Designing a minibinder against a sigma factor region 4 protein

The target is an RNA polymerase sigma factor 70 region 4 type 2 domain-containing protein from an unclassified Limnobacter, and the sequence used may be one domain of it. The site is mostly helical, centred on a long helix near the C-terminus.

Target sequence: MKHIEQKLVNWGEWMRRREDNGLGFGNSPMARLMGASARVDACSSVPVDEIEASKTDSAVQSLPRNLRQYADLWFVQQLPVREVARKGGCGTATVQVRIDQVVLGVARWFEARHQLIEQAKRMSEKKTISSLDTKHV

Starting binder, 90 residues: SDDEEIAKLFKKFMKLLDRLIEFLKSSSSDDDDDLDKIVDQALSVVDEVRRVLRRAASSSAFASSSNSQYFLNYSEIIDYLLNQYNAANQ

Predicted structure:
């Protein structure tokens, strides 16, 4: 689904920003001198939505370990497909299958999130109606 | 003692769901950051339940079945927990 891929792209940008801010291997003296301009050079036409990225990170954490690795290699590190295949010990066609599985797993997490909110809303309405109606529950 | 761990997780889920329902009764907005925090915590508990069930399934005849992945589906775990919650609050 395109919107789930957009969430993962946003999450990858968010993770890269955190690494550049002095936590990862990308914190060189040059990067510090460039500061925000280095990230502006990435010229991401889409600003990072940190709230959405935090939710997407929770979704990625729900994935099996091998799929989390592919999510990191593809969306965070943005490695070429051949490099992802090499690090994953698989062919390039398998990489695409794994990325599709990452997207599907994240989609299912957001569906689960929606399901929980929807059911809680129904329960909040049912409890309110039951209280007003004095009906047995 | 997987059963004990599930029972603890269920109690935690019930408390979070009570908080979520109370928040929704007192609020007209779904966009509140507090809503997101409660929901994320509840889903974290669902994920912990999934991990315990996955571990239990791997201990015997369930380990060789692709049904163990389906059994650990988030949606089915949520349905199970909500059904148990509704039964407890009849």
């Amino acid at each position: 689904m395109k919107h789930i891929e957009q969430k993962l792209v946003n999450w990858g940008e968010w993770m890269r920003r955190r690494e550049d801010n002095g936590l990862g291997f990308g914190n060189s003296p040059m990067a510090r001198l460039m500061g925000a301009s280095a990230r502006v050079d990435a010229c991401s036409s889409v600003p990072v939505d940190e709230i959405e990225a935090s939710k997407t990170d929770s979704a990625v954490q729900s994935l099996p370990r091998n799929l989390r690795q592919y999510a990191d290699l593809w969306f965070v590190q943005q490695l070429p497909v051949r490099e992802v295949a090499r690090k994953g010990g698989c062919g390039t066609a398998t990489v695409q299958v794994r990325i599709d599985q990452v997207v599907l797993g994240v989609a299912r997490w957001f569906e689960a999130r929606h399901q929980l909110i929807e059911q809680a809303k129904r329960m909040s309405e049912k409890k309110t109606i039951s209280s007003l109606d004095t009906k047995h529950v | 003692s997987d059963d004990e761990e599930i029972a603890k997780l269920f109690k935690k889920f019930m408390k979070l769901l009570d908080r979520l329902i109370e928040f929704l009764k007192s609020s007209s907005s779904d966009d509140d950051d507090d809503l997101d925090k409660i929901v994320d915590q509840a889903l974290s508990v669902v994920d912990e339940v999934r991990r315990v069930l996955r571990r239990a399934a791997s201990s015997s005849a369930f380990a060789s079945s692709s049904n163990s992945q389906y059994f650990l589906n988030y949606s089915e775990i949520i349905d199970y927990l909500l059904n148990q919650y509704n039964a407890a609050n009849q």

All three binder helices meet the target. L43 lies against target W109, A112, R113 and L116, while L20, I21 and L24 gather around target A120. Nearby, the binder's D36 and D40 form salt bridges to target R113.

The structures and binding effects described here are plausible, but they are predictions, not measurements. Each round applies its swaps to the running best, initially the starting design. Residues belong to the binder unless labelled as the target's.

1. D36N+R50E+Y85A ranks far lower than the start, which remains the running best. The variant cannot be placed reliably on the target, so only the old contacts offer clues. D36 pairs with target K55 and R113, R50 hydrogen-bonds to the backbone of target S62, and Y85 rests on target M123. Removing one charge, reversing another and deleting a ring could disturb all these patches, but the effects cannot be separated.

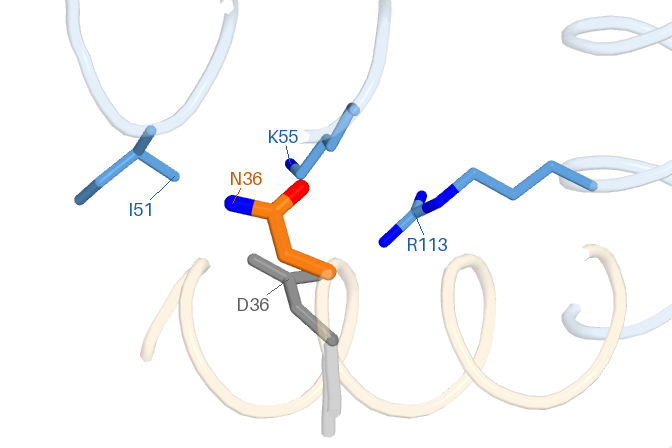
D36N laid onto the earlier pose, with the old side chain gray, the new one orange, and target I51, K55 and R113 blue. Only one of the repeated predictions is pictured each time, with dashes for its possible hydrogen bonds; the text counts only contacts that most of the models share.

2. With L24Y+L82I, predicted binding is about the same, and neither swap is kept. Tyrosine retains leucine's contacts with target A120 and K121 and also reaches target I117. Isoleucine at 82 meets target Q119 and M123, as leucine does. Both swaps appear tolerated, although a gain from one could conceal a cost from the other.

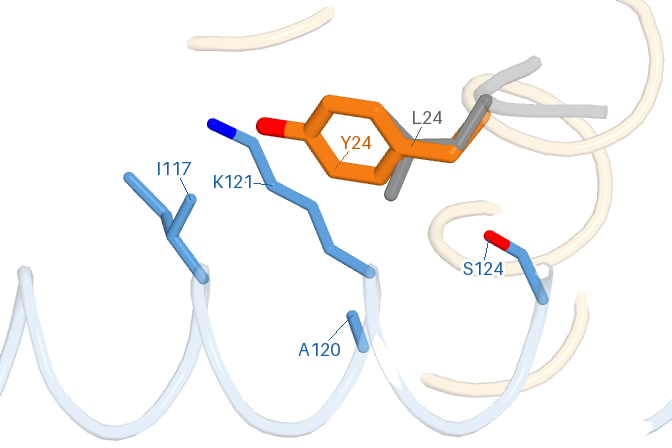
L24Y beside target I117, A120, K121 and S124.

3. L17S+L24D+V39T is predicted to bind far worse and is dropped. No dependable pose emerges. In the running best, L17 grazes target L116, A120 and M123, L24 covers target A120 and K121, and V39 sits against target R113 and I117. Each swap makes a nonpolar side chain polar or charged, and such groups are probably costly to strip of water against this largely hydrophobic surface.

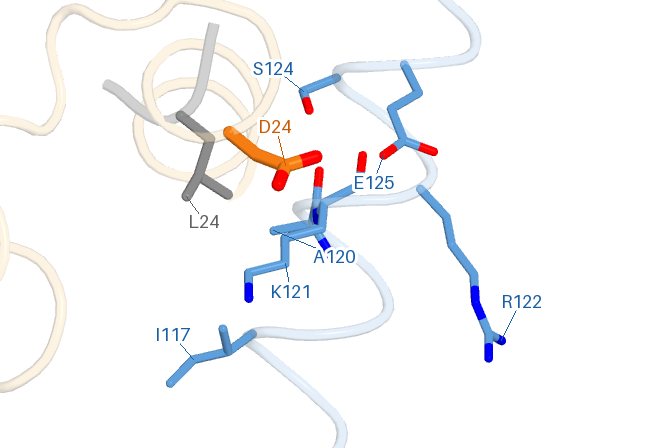
L24D laid onto the earlier pose, near target I117, A120 and K121.

4. The modelled interaction gets stronger with D40T+A42I+N86Q, which becomes the running best. In helix 2, A42 hardly reaches target L116, whereas the larger isoleucine packs against it. In helix 3, glutamine's extra methylene lets position 86 settle on target M123. T40 gives up the salt bridge to target R113 and only brushes target S58 and W109. Better packing plausibly outweighs that loss, though no single swap can claim the gain.

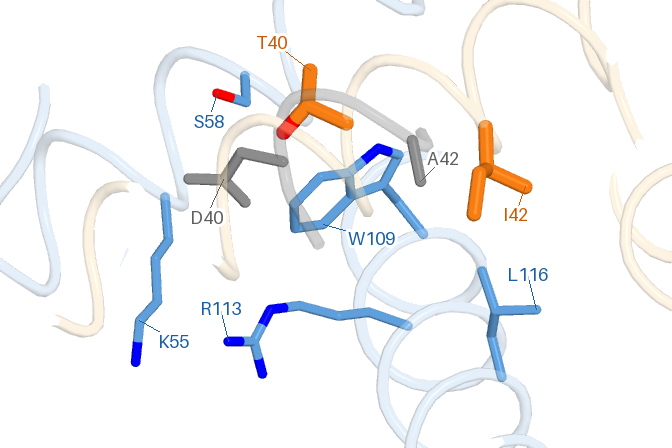
D40T and A42I with target K55, S58, W109, R113 and L116.

5. For D36Q+R51Y+Y70L, predicted binding is far weaker, so the round 4 design stays. The variant's position on the target is uncertain. Glutamine removes the charge that pairs D36 with target R113, and leucine replaces the loop tyrosine lying on target P64. R51 has no consistent target contact, so any effect there may be indirect. Which change matters most is unresolved.

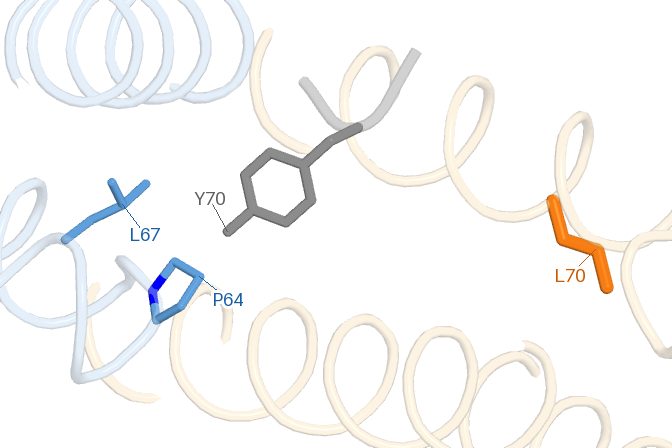
Y70L laid onto the earlier pose, beside target P64 and L67.

6. K25Y+D36W+D79S ranks far lower and is set aside, with no trustworthy pose to inspect. Beforehand, K25 leans on target S124, D36 pairs with target R113, and D79 lightly touches target Q115. Bulky rings at 25 and 36 may fit poorly against these polar partners, and tryptophan cannot reproduce the salt bridge.

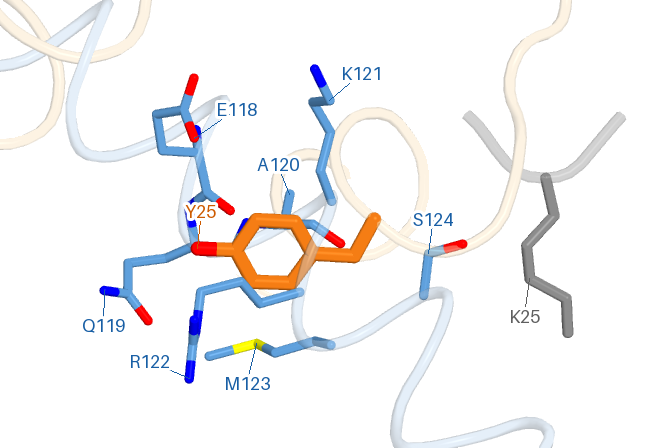
K25Y laid onto the earlier pose, near target A120, K121, M123 and S124.

7. With D36E+I42D+F71Q, the modelled interaction gets much weaker, and the running best is unchanged. Again the binder has no reliable placement. D36E preserves the charge facing target R113 but lengthens the side chain. I42D puts a carboxylate where isoleucine meets target L116, and F71Q removes a loop ring from target L67. A charge against the nonpolar target L116 is a reasonable suspect, though it is not tested alone.

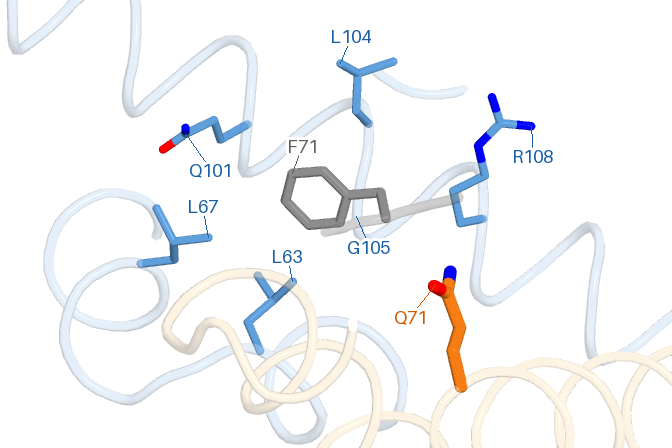
F71Q laid onto the earlier pose, near target L63, L67, L104 and R108.

8. Y70S+F71E+D79E ranks about level with the running best and is not adopted. The loop loses its aromatic contacts with target P64 and L67, while E71 gains a salt bridge to target R108. Position 79 still only skims target Q115. Either the new charge pair compensates for the lost packing, or these loop rings contribute little.

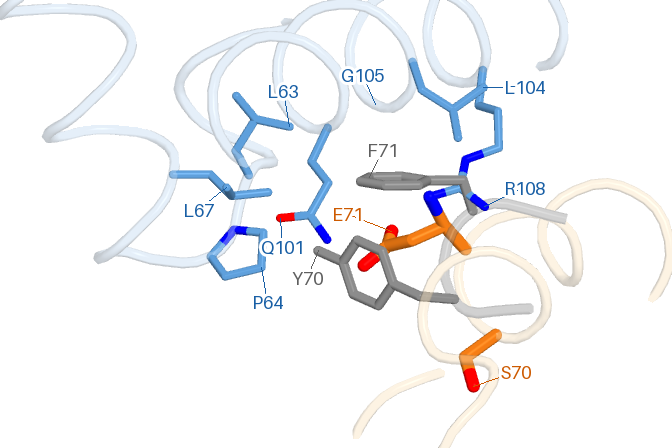
F71E and Y70S with target L63, P64, L67 and R108.

9. L17F+L24F is predicted to bind better, and both helix 1 swaps are carried forward. Where L17 scarcely reaches target A120 and M123, F17 lies across target L116, Q119, A120 and M123. F24 keeps target A120 and K121 and adds target I117, and L20 now meets target L116. The rings probably fill room around the small target A120. Tyrosine at 24 makes similar contacts in round 2 without a net gain, which suggests a role for F17 without isolating it.

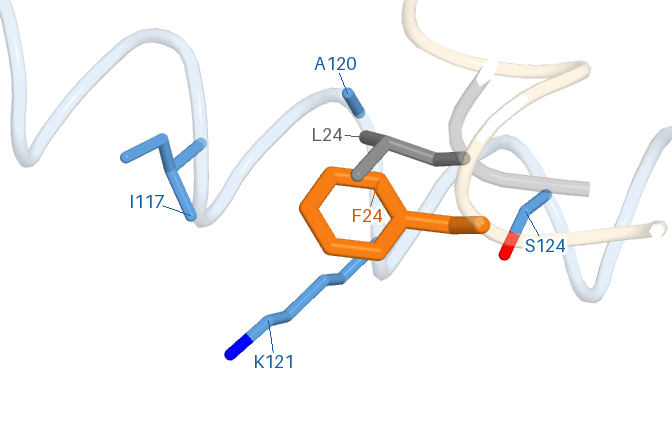
L24F beside target I117, A120, K121 and S124.

10. Predicted binding is essentially unchanged by D36N+N73T, so the round 9 design stays. N36 still rests on target K55 and replaces the salt bridge to target R113 with a hydrogen bond. In the loop, T73 loses a faint contact with target R108. A charge at 36 thus seems dispensable here. That points toward R50E or Y85A as the trouble in round 1, although the surrounding sequence differs.

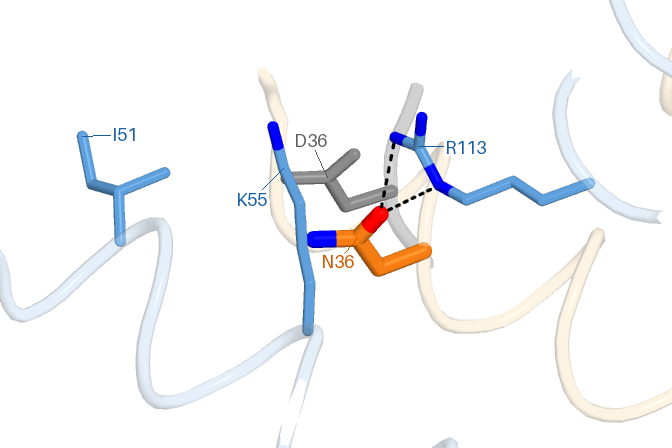
D36N with target I51, K55 and R113.

11. F24L+I78V ranks lower and is not kept. Returning to leucine at 24 gives up target I117, and the shorter valine in helix 3 loses target A112 while keeping target Q115 and L116. Elsewhere, L35 leaves target I117, and F13 takes over from L20 on target L116. Thinner coverage of target I117 is a plausible cause, but the two swaps are not separated.

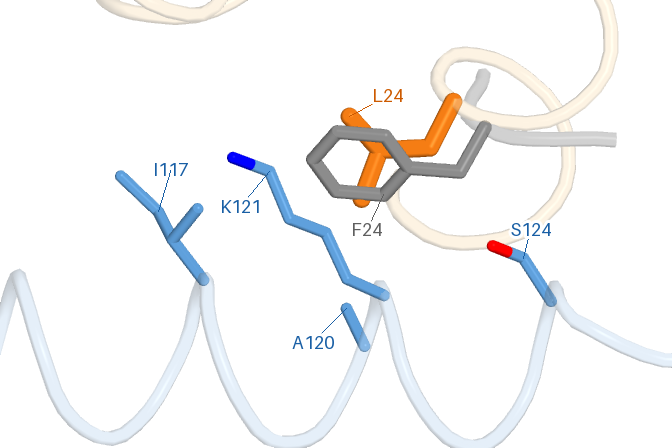
F24L beside target I117, A120, K121 and S124.

12. The modelled interaction gets weaker with F17L+I21V+D47P, and the swaps are discarded. L17 holds none of the ring's contacts, whereas V21 still meets target A120, M123 and S124. Proline at 47 loses a light touch on target S62 and may distort helix 2. The binder shifts, moving Y74 from target R108, W109 and A112 to target M123. Either the missing ring or the proline could underlie this rearrangement.

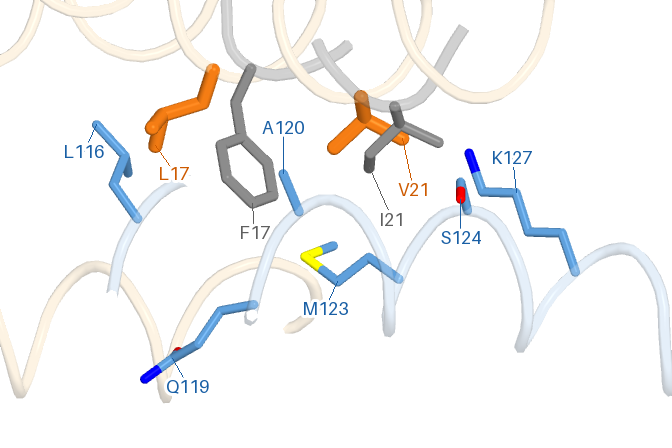
I21V and F17L with target L116, Q119, A120, M123 and S124.

13. S75A+I78V is predicted to bind worse, leaving the round 9 design in place. Alanine lacks the hydroxyl that bonds S75 to target Q115, and D79 loses its hydrogen bond to the same residue. V78 withdraws from target A112 and Q115, keeping target L116, which F13 also reaches. Together, the swaps probably loosen helix 3 around target Q115.

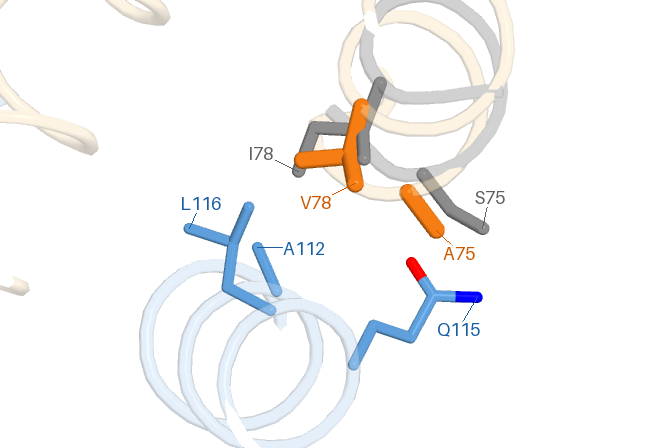
I78V and S75A with target A112, Q115 and L116.

14. For D47T+Y74L+I78V, predicted binding is stronger, giving a new running best. T47 sits against target S62, which aspartate only grazes. L74 keeps target W109 but gives up tyrosine's hydrogen bond to target S62 and its packing with target R108 and A112. N73 and S75 take up those packing contacts, F13 gains target L116, and D36 leaves target K55. This time V78 retains target A112, Q115 and L116. Its fit seems to depend on its neighbours, so rounds 11 and 13 do not show that valine is harmful in itself.

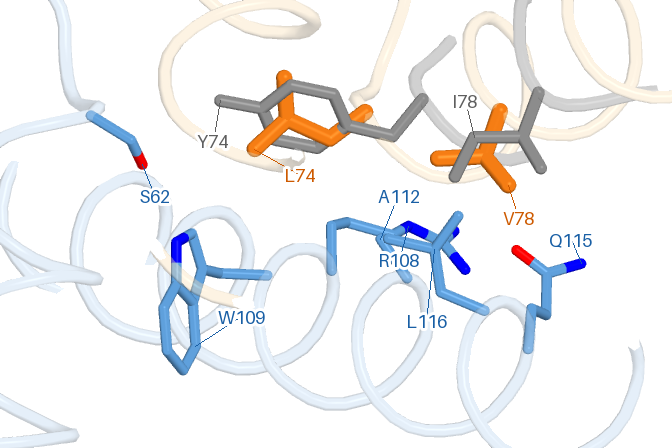
Y74L and I78V with target S62, R108, W109, A112, Q115 and L116.

15. L20M+L35T+L43A ranks far lower, and the round 14 design stands. No convincing pose is found. L43 normally spans target W109, A112, R113 and L116, so alanine would probably leave a hollow in the interface. Threonine also brings a hydroxyl to where L35 meets target I117, and flexible methionine replaces L20 against target L116 and A120. Each may share in the loss.

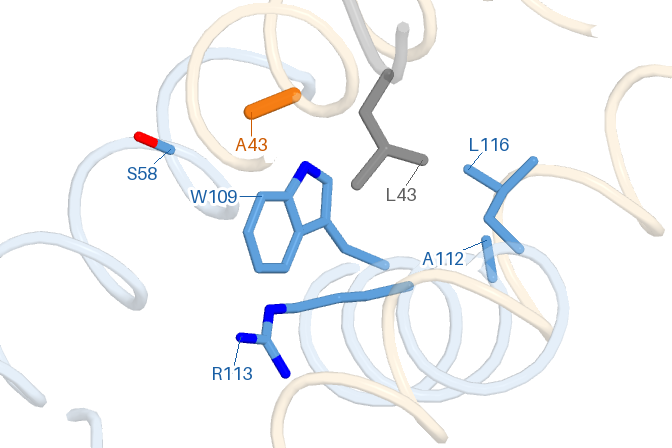
L43A laid onto the earlier pose, near target W109, A112, R113 and L116.

16. I21R+L82P+Y85R is predicted to bind far worse and is dropped. R21 stays on target A120 and M123, trading target S124 for a hydrogen bond to target T128. P82 loses target Q119, and R85 loses target M123. The binder shifts, separating T47 and R50 from target S62 and F13 from target L116. Proline cannot donate a backbone hydrogen bond, so a disturbed helix 3 may compound the lost packing.

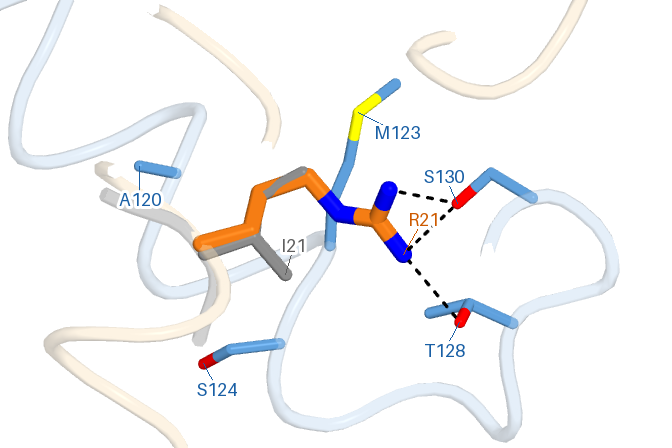
I21R with target A120, M123, S124 and T128.

17. F23L+S28P+A56L ranks about the same and is not retained. None of these positions touches the target consistently, before or after. L20 slips off target L116 and V78 off target A112, with no evident cost. This proline falls in a loop, where it is probably easier to accommodate than within a helix.

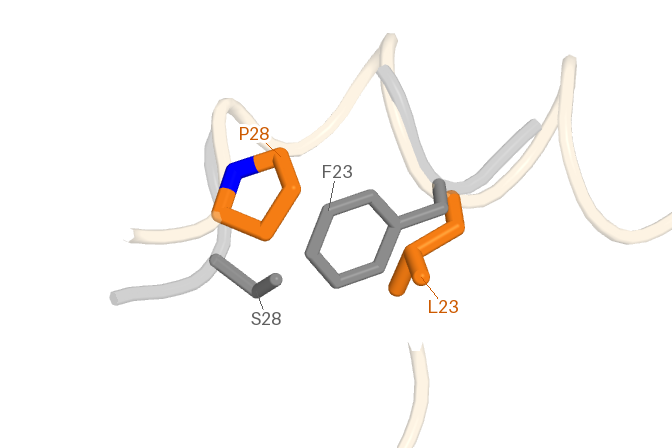
F23L and S28P, with no target residue close enough to be drawn.

The overall best is the round 14 design, which carries L17F+L24F+D40T+A42I+D47T+Y74L+I78V+N86Q. It ranks far higher than the start, and its interface is predicted with confidence.

Final sequence: SDDEEIAKLFKKFMKLFDRLIEFFKSSSSDDDDDLDKIVTQILSVVTEVRRVLRRAASSSAFASSSNSQYFLNLSEIVDYLLNQYQAANQ

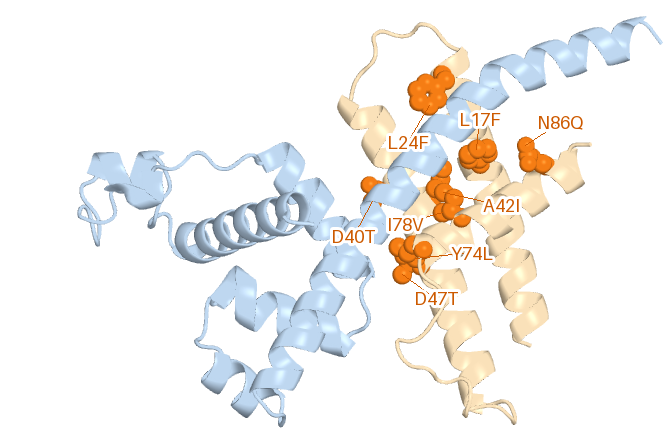
The final complex, with the target pale blue, the binder pale orange, and side chains that differ from the start as orange spheres.

The predictions favor broad nonpolar coverage of the target helix from W109 to M123. On binder helix 1, that means phenylalanines at 17 and 24, with L20 and I21 completing the patch around target A120. On helix 2, it means aliphatic side chains: L35 and V39 against target I117, I42 against target L116, and L43 reaching across to target W109. On helix 3, L74 and V78 work in combination with T47, while L82 covers target Q119, and Y85 and Q86 cover target M123.

Polar side chains suit the rim. The best model keeps R50 on the backbone of target S62 and a hydrogen bond from D79 to target Q115. Position 36 accepts aspartate or asparagine opposite target R113, and neither the salt bridge at 40 nor the loop rings at 70 and 71 appear essential.

The predictions disfavor combinations that put polar or charged groups in the hydrophobic face, shrink F17, F24 or L43, strip the hydrogen bonds from target Q115, or place proline inside a helix. Because the swaps come in groups, each of these preferences is an inference that may depend on neighbouring residues.